The nanobody in this run covered a helical face of a UrcA family protein. Tyrosines, a phenylalanine and several aliphatic side chains gave this surface its hydrophobic character, and lysines and glutamates ran between and around them. A binder lying across it therefore had both oily patches to cover and charges to accommodate.

Target sequence: MKLKGALLTIALGATITSAATAQDDGSEVILPLEAQTCSLPAAPARIPDEATYDDLKKAKGNIGTFQAELTSYRECLDSSAESGDLTDGNEIALGQAHNYSVEMEERVAEQFNEAVRSYKERKAAEG

Starting nanobody (VHH) sequence: EVQLVESGGGLVQPGGSLRLSCTTSTSISSFIDIGWYRQAPGKQRELVASIFAGVFTDYADSMKGRFTISRDNARNTVFLEMNNLTTEDTAVYYCNAFRIPILRRGGDYWGQGTQVTVSS

Structure prediction before any mutation:
Amino acid sequence: MKLKGALLTIALGATITSAATAQDDGSEVILPLEAQTCSLPAAPARIPDEATYDDLKKAKGNIGTFQAELTSYRECLDSSAESGDLTDGNEIALGQAHNYSVEMEERVAEQFNEAVRSYKERKAAEG
Amino acid sequence: EVQLVESGGGLVQPGGSLRLSCTTSTSISSFIDIGWYRQAPGKQRELVASIFAGVFTDYADSMKGRFTISRDNARNTVFLEMNNLTTEDTAVYYCNAFRIPILRRGGDYWGQGTQVTVSS
């Protein structure tokens, strides 16, 4: 029986998040204090399967709001990066936060485009 | 890069008709939305008519029955047929096309606008 590998996954990554308060030697990957106040918006509501025109119109509006909030978030990160001497760990964390926000935005936009393509295909099949 | 060029505006008497055209520099099937907005003096820009995903036409309630949006994909052109015009239809009419922004590309594209004036 080979069950040994499955138990190693219990070593949860939560330990990294609990150590994130000090920046004394500069190697710790943590946002500078000014950037910790920047608010990452939540992703918009999921687009329903077989979305209607009204669902997609609402989703378009929700995505526009989300993208504006992400722009403000990234501006907040940029401002905190300009406000003081950053450790190497701060610079890594700022880059990670920025990249994550871009990945969120890209995923949301791609999901919307897929929903629109599906809608178009359904309408073509109905004609 | 993306260019929208309107034509067909002008002066018309009440009860008259106009046909607006919007020609795009890229395939109109590549947009999520394409259509027409208008802005009268002192008012906010408002939807007139749009084609969503190439298949659904959306009209503002006040334009239904008088205005018709259509397209010619082969010529990258969207049309607005406006009938039974009144002085309240006087406005600058804008072509608009939309792609969902990705990596700061896309969003709303606007034409320069074409003036429609309905006057005796």

Residues are numbered sequentially along each chain, with no antibody numbering scheme. All structures and changes in binding described here were predicted by computer, and none was measured.

In the starting model, the nanobody's CDR1 placed I32 against target F112 and paired D33 with target K60. From CDR2, F52, V55, F56 and D58 gathered around target Y53 and Y119. CDR3 stretched from target K60 across I63, Q67 and A109 to E106. Each variant was built on the baseline, meaning the best design up to that point, and was ranked against it by predicted binding.

## Variant 1: V55M/F56I

The CDR2 double mutation V55M/F56I ranked far lower than the starting design. Binder V55 had rested against target Y119 and K123, and binder F56 against target Y53. The variant could not be placed reliably on the target, so its new contacts were unknown.

Both replacements were hydrophobic, but methionine is longer and more flexible than valine, and isoleucine lacks phenylalanine's flat ring. Keeping the oily character was not enough here, although the loss could not be assigned to either mutation.

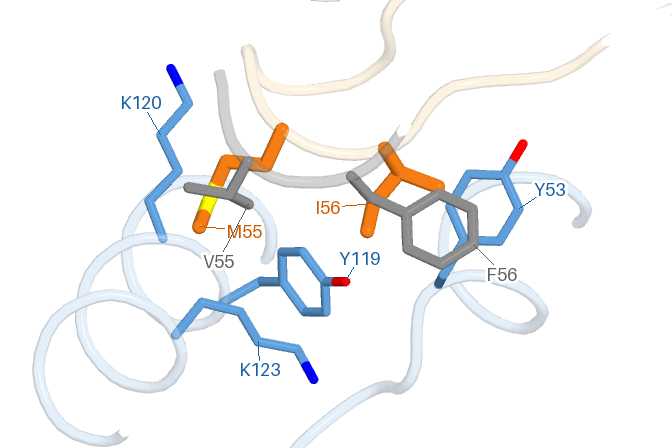
V55M/F56I near target Y53, Y119, K120 and K123, with old side chains in gray, new ones in orange and target residues in blue. Throughout, dashed lines are the polar contacts of just the one model drawn; the discussion ignores those that don't recur across predictions.

## Variant 2: I100F/P101N

Changing two neighbors in CDR3, I100F/P101N, gave a design that ranked lower. In the baseline, binder I100 sat among target I63, A109 and F112, while P101 lay against target Q67 and hydrogen bonded to it through the backbone.

No dependable model of the new complex emerged. Phenylalanine may have been too bulky for the isoleucine's place, or removing the proline may have altered the loop, and the paired change left both possibilities open.

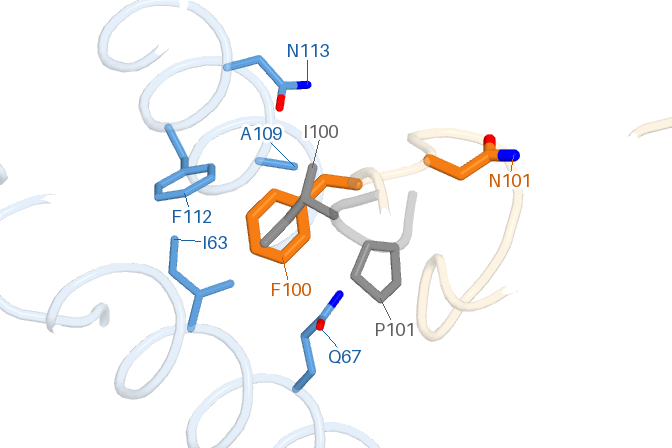
I100F/P101N with target I63, Q67, A109, F112 and N113.

## Variant 3: F56W

On its own, F56W ranked far lower. The binder's phenylalanine had leaned on target Y53, and with tryptophan in its place the binding arrangement became uncertain. Tryptophan keeps an aromatic surface but adds a second ring, so one plausible reading is that this part of CDR2 could not accommodate such a broad side chain.

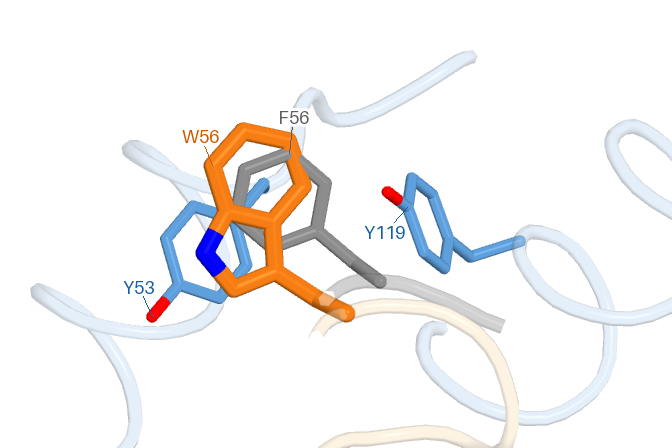
F56W beside target Y53 and Y119.

## Variant 4: F56I/F98L

F56I/F98L, which exchanged a ring for an aliphatic side chain in both CDR2 and CDR3, fell far below the baseline. Binder F56 had touched target Y53, and binder F98 had lain along target K60. Lysine is charged only at its tip, and its hydrocarbon stem makes a good partner for an aromatic face.

The prediction did not settle on a trustworthy complex. Isoleucine at position 56 had now appeared in two poorly ranked variants, but each time with a second mutation that could have been responsible.

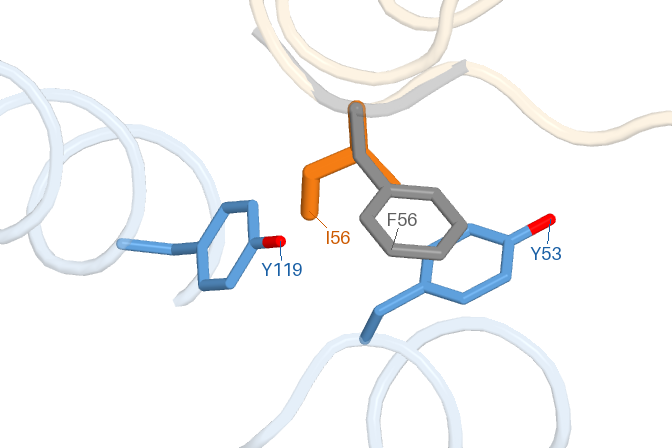
F56I near target Y53 and Y119, with the variant laid onto the earlier design's pose.

## Variant 5: D33G

With D33G in CDR1, the design ranked far lower. Binder D33 had formed a salt bridge with target K60, the same lysine that binder F98 rested on. Glycine has no side chain to continue that pairing, and the variant had no convincing placement on the target.

This single mutation suggested that the charge pair mattered. Glycine also loosens the backbone, however, so a change in the loop's shape could have contributed.

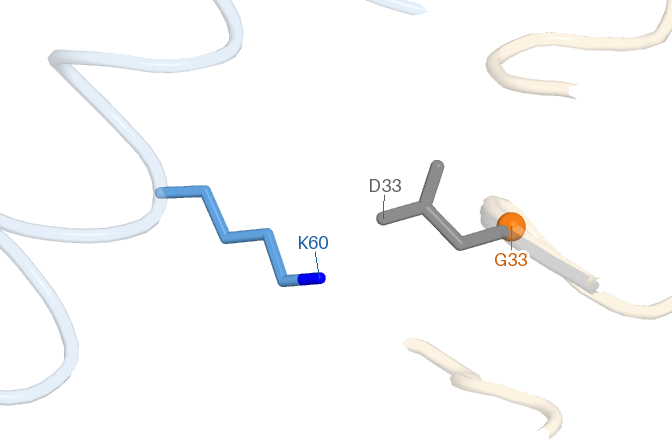
D33G and target K60, with the variant superimposed on the earlier design's pose.

## Variant 6: F56L/F98K

The pair F56L/F98K also ranked far lower. It removed the binder rings that had met target Y53 and K60, and the resulting model was too uncertain to show what replaced those contacts.

A lysine at binder position 98 would be expected to bring positive charge close to target K60, perhaps competing with it for binder D33. That made repulsion a reasonable suspect, though the leucine at position 56 could not be cleared.

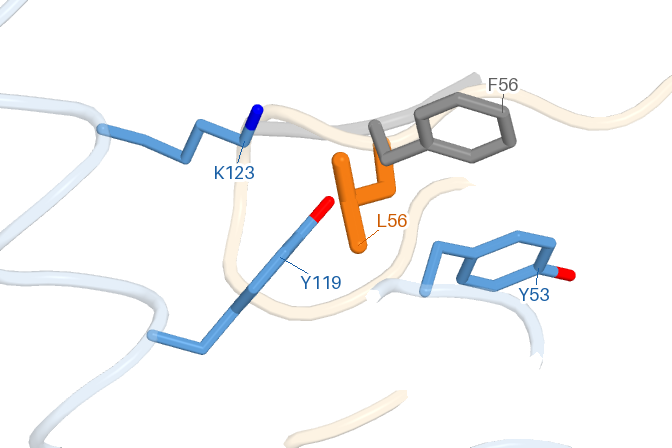
F56L near target Y53, Y119 and K123, with the variant overlaid on the earlier design's pose.

## Variant 7: F52Q

F52Q in CDR2 dropped the design far down the ranking. Binder F52 had nestled among target Y53, L56 and Y119, a cluster of aromatic and aliphatic side chains. The glutamine variant yielded no reliable binding geometry. An amide covers less hydrophobic surface than a phenyl ring and needs hydrogen bond partners when buried, which probably made it a poor match for this cluster.

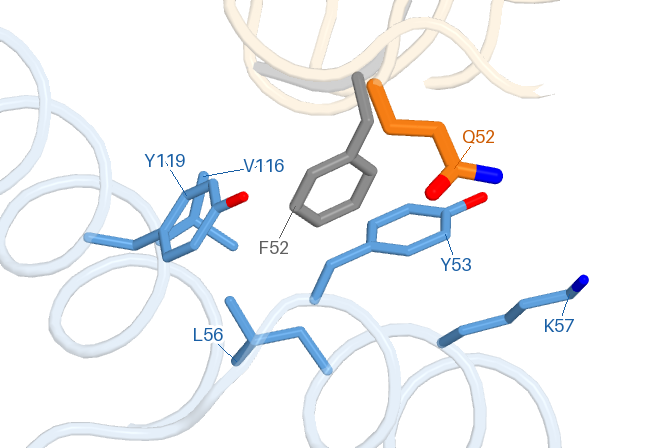
F52Q among target Y53, L56, K57, V116 and Y119, with the variant laid onto the earlier design's pose.

## Variant 8: L103A

Shortening a CDR3 side chain with L103A produced a variant that ranked far lower. Binder L103 had rested against target E106, and the alanine version could not be positioned with confidence. Alanine would reach less of the glutamate's hydrocarbon stem, but that modest contact did not readily explain so large a drop.

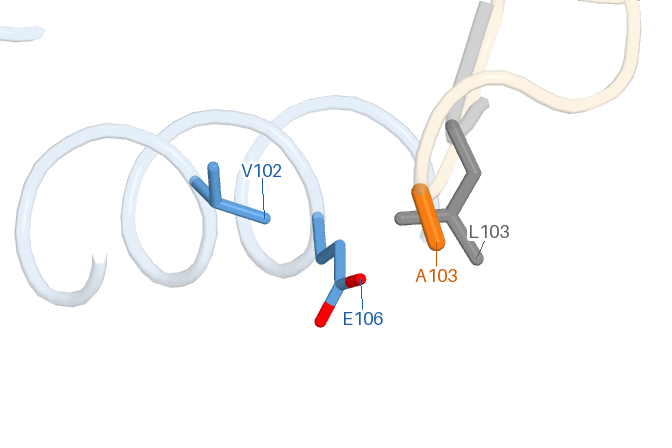
L103A near target V102 and E106.

## Variant 9: F52P

Proline at binder position 52, F52P, ranked far lower as well. The phenylalanine's contacts with target Y53, L56 and Y119 gave way to an unresolved binding arrangement. Proline is nonpolar, but its small ring folds back onto the backbone, restricting it and removing an amide hydrogen. It probably could not fill the phenylalanine's space, and it may also have distorted CDR2.

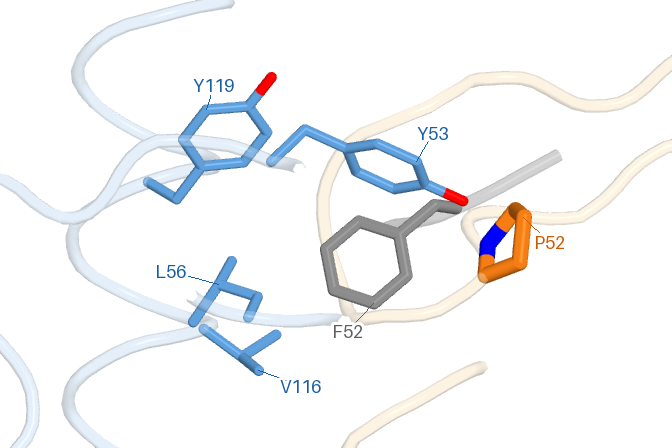
F52P with target Y53, L56, V116 and Y119.

## Variant 10: P101R

The CDR3 mutation P101R ranked higher and became the new baseline. Like the proline, binder R101 lay against target Q67 and hydrogen bonded to it through the backbone. It added a hydrogen bond to the backbone of Q67 and a salt bridge with target E105.

Arginine's length and charged tip let it reach polar partners unavailable to proline. It also came near the positive charge of target R74, but the new interactions appeared to outweigh that repulsion. Proline itself was evidently dispensable at this position.

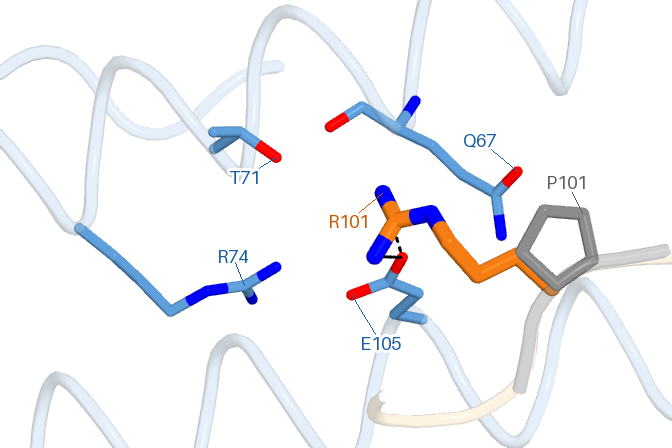
P101R with target Q67, T71, R74 and E105.

## Variant 11: D58Y

Added to the P101R baseline, D58Y ranked lower. Binder D58, in CDR2, had pressed against target Y53, hydrogen bonded to it and formed a salt bridge with target K57. The tyrosine only grazed those residues.

A larger side chain thus gave less contact. The likely cost was the loss of a compact polar group that met both target residues, with no useful ring stacking gained in return.

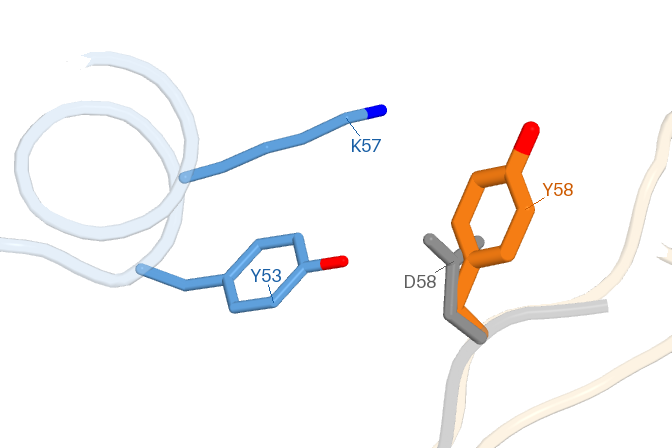
D58Y beside target Y53 and K57.

## Variant 12: F52Y

F52Y added only a hydroxyl group to the binder, yet it ranked far lower. Where F52 had fitted among target Y53, L56 and Y119, the tyrosine variant gave no credible model of the complex.

The hydroxyl may have crowded the site or been buried without a partner. Together with the glutamine and proline results, this suggested a site selective for both the size and the nonpolar character of phenylalanine.

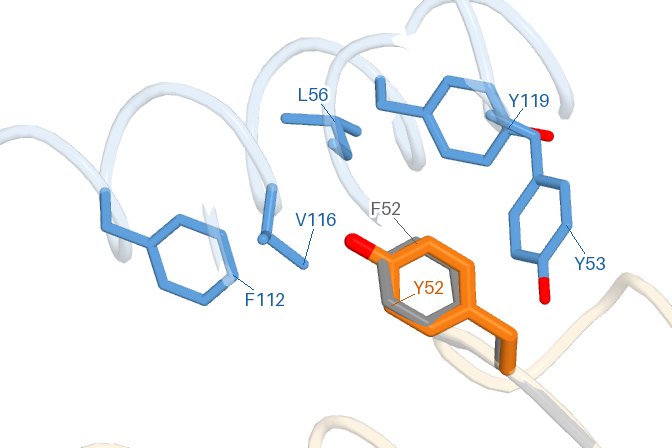
F52Y among target Y53, L56, F112, V116 and Y119, with the variant placed on the earlier design's pose.

## Variant 13: D33T/V55D

Combining D33T in CDR1 with V55D in CDR2 left the design far lower in the ranking. The baseline had paired binder D33 with target K60 and set binder V55 against target Y119 and K123. The variant's contacts could not be established.

Threonine cannot form a salt bridge, so the result agreed with D33G. Aspartate at position 55 might have seemed a partner for K123, but it also put a charge where valine had covered a tyrosine ring. Either change could have done the damage.

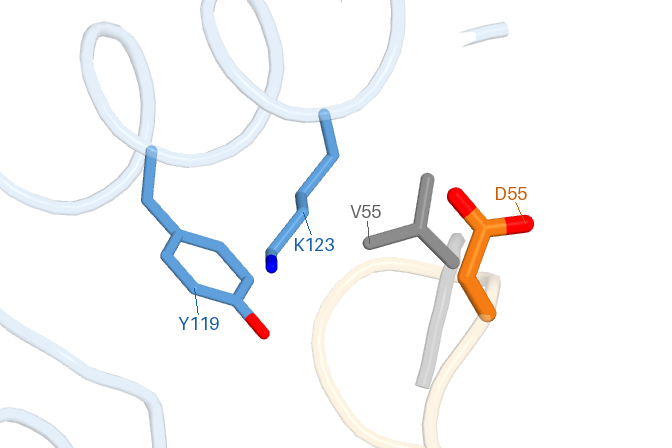
V55D near target Y119 and K123.

## Variant 14: I100S

The single CDR3 mutation I100S ranked far lower. Binder I100 had occupied the hydrophobic patch formed by target I63, A109 and F112, and with serine there the predicted placement was unreliable. A small polar side chain would leave much of that patch uncovered. The earlier variant carrying phenylalanine here had also lost ground, which was consistent with a preference for a medium-sized aliphatic residue.

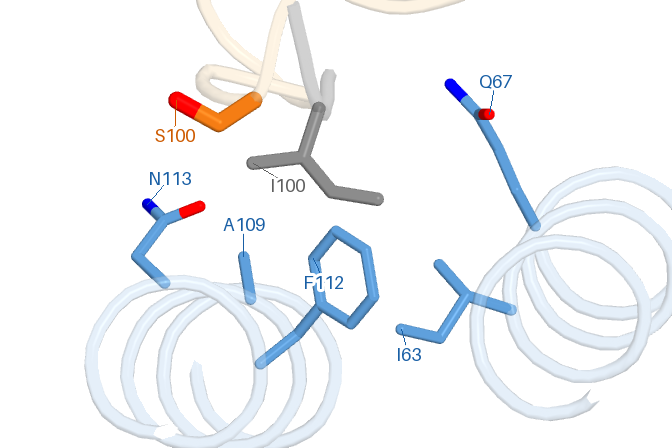
I100S with target I63, Q67, A109, F112 and N113.

## Variant 15: F98W/L103G

F98W/L103G, both in CDR3, ranked far higher and was carried forward alongside P101R. Binder W98 kept the phenylalanine's contact with target K60 and extended to target F112. At binder position 103, the leucine's contact with target E106 was replaced by a hydrogen bond from the glycine backbone to target E105. Elsewhere, binder A53 lost its contact with target Y119.

The larger ring plausibly bridged the lysine stem and the hydrophobic patch. Glycine can adopt backbone angles that are unfavorable for leucine and alanine, which might explain why it was accepted where L103A had fared badly, although the surrounding sequence differed too. This variant alone could not divide the credit between its mutations.

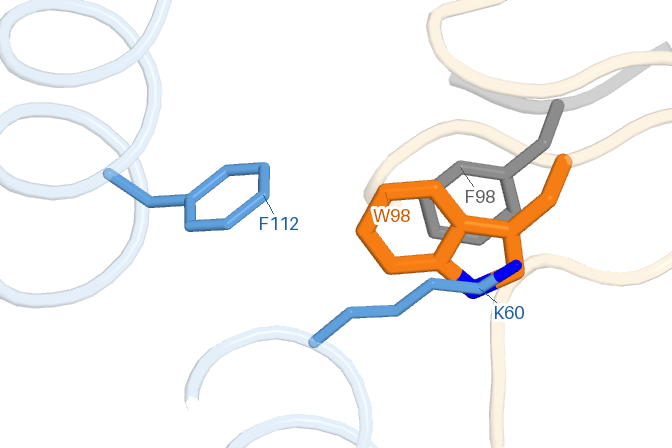
F98W with target K60 and F112.

## Variant 16: F56Y/D58Q

The CDR2 pair F56Y/D58Q ranked about level with the baseline and was not kept. Binder F56 had by now been touching both target Y53 and Y119, whereas the tyrosine touched only Y53. Binder Q58 preserved the hydrogen bond to target Y53 but gave up the close packing against it and the salt bridge with target K57.

Compared with D58Y, this hinted that the hydrogen bond mattered more than the negative charge. Opposing effects from the two mutations could also have canceled out.

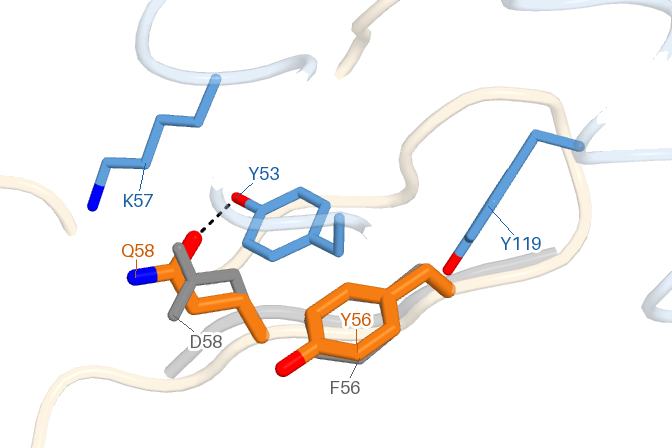
D58Q and F56Y with target Y53, K57 and Y119.

## Variant 17: G103L

Restoring the original leucine with G103L ranked lower. The backbone hydrogen bond from binder G103 to target E105 disappeared, and the leucine merely brushed target V102 and E106.

Because W98 stayed in place, this reversal isolated position 103 and showed that glycine had contributed to the earlier predicted gain. It supported the inference that the loop benefited more from bringing its backbone to the target than from a side chain there.

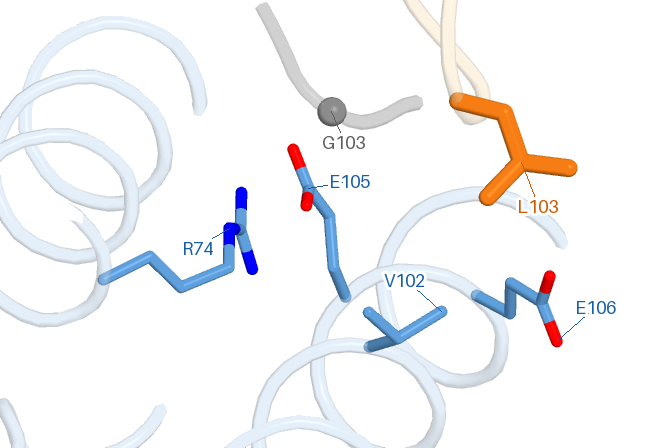
G103L near target R74, V102, E105 and E106.

## Variant 18: F56T/R104S

F56T in CDR2 together with R104S in CDR3 ranked higher, and both entered the baseline. Binder T56 maintained the contacts with target Y53 and Y119 and added a hydrogen bond to Y119. Binder position 104 made only glancing contact with target Q67, T71 and E105, whether arginine or serine.

Threonine offers a methyl group for packing and a hydroxyl for hydrogen bonding, the latter missing from the isoleucine and leucine tried earlier. That new bond was the most visible explanation, but R104S could have helped by changing the loop's charge or shape, and neither mutation was tested alone.

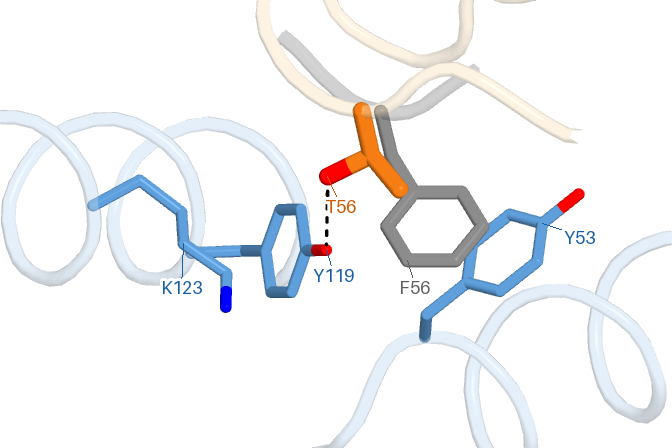
F56T with target Y53, Y119 and K123.

## The resulting design

The best design overall carried F56T/F98W/P101R/G103 in place of L103, together with R104S. It ranked far higher than the starting nanobody, and its interface was predicted with confidence.

Final sequence: EVQLVESGGGLVQPGGSLRLSCTTSTSISSFIDIGWYRQAPGKQRELVASIFAGVTTDYADSMKGRFTISRDNARNTVFLEMNNLTTEDTAVYYCNAWRIRIGSRGGDYWGQGTQVTVSS

In this model, binder R101 retained its backbone hydrogen bond to target Q67, but its salt bridge with target E105 was no longer seen. Binder I102 lay against target E105 and E106, while binder R105 rested on target A68 and T71 and formed a salt bridge with target E75.

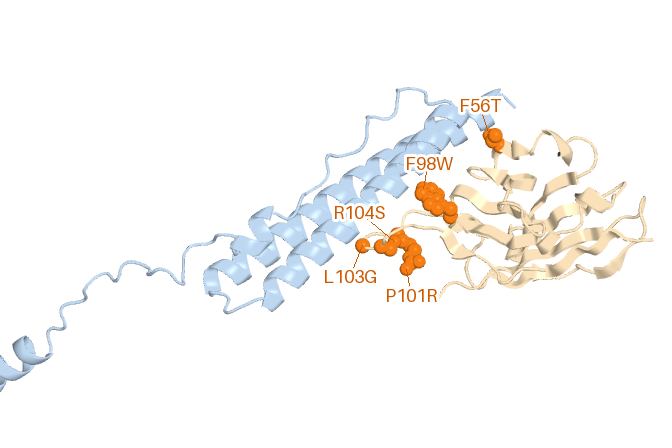
The whole final complex, with the target in pale blue, the binder in pale orange and side chains that differ from the start as orange spheres.

## What the predictions favored

The predictions favored closely fitted hydrophobic side chains at the heart of the interface: binder F52 among target Y53, L56 and Y119, and binder I100 against target I63, A109 and F112. Target K60 was best served by an acid at binder position 33 and an aromatic ring at 98, where tryptophan also reached target F112.

Around that core, the higher-ranked designs had hydrogen bonding groups at binder positions 56 and 58, facing target Y119 and Y53, and kept valine at 55. In CDR3, the predictions preferred arginine at 101 beside target Q67 and glycine at 103, whose backbone met target E105.

The changes they disfavored were replacing F52, even with tyrosine, removing the acid at 33, putting a small polar residue at 100, and adding tryptophan at 56 or tyrosine at 58. Similar chemistry was no guarantee of a similar ranking, and extra bulk appeared in an improved design only where it reached a partner on the target.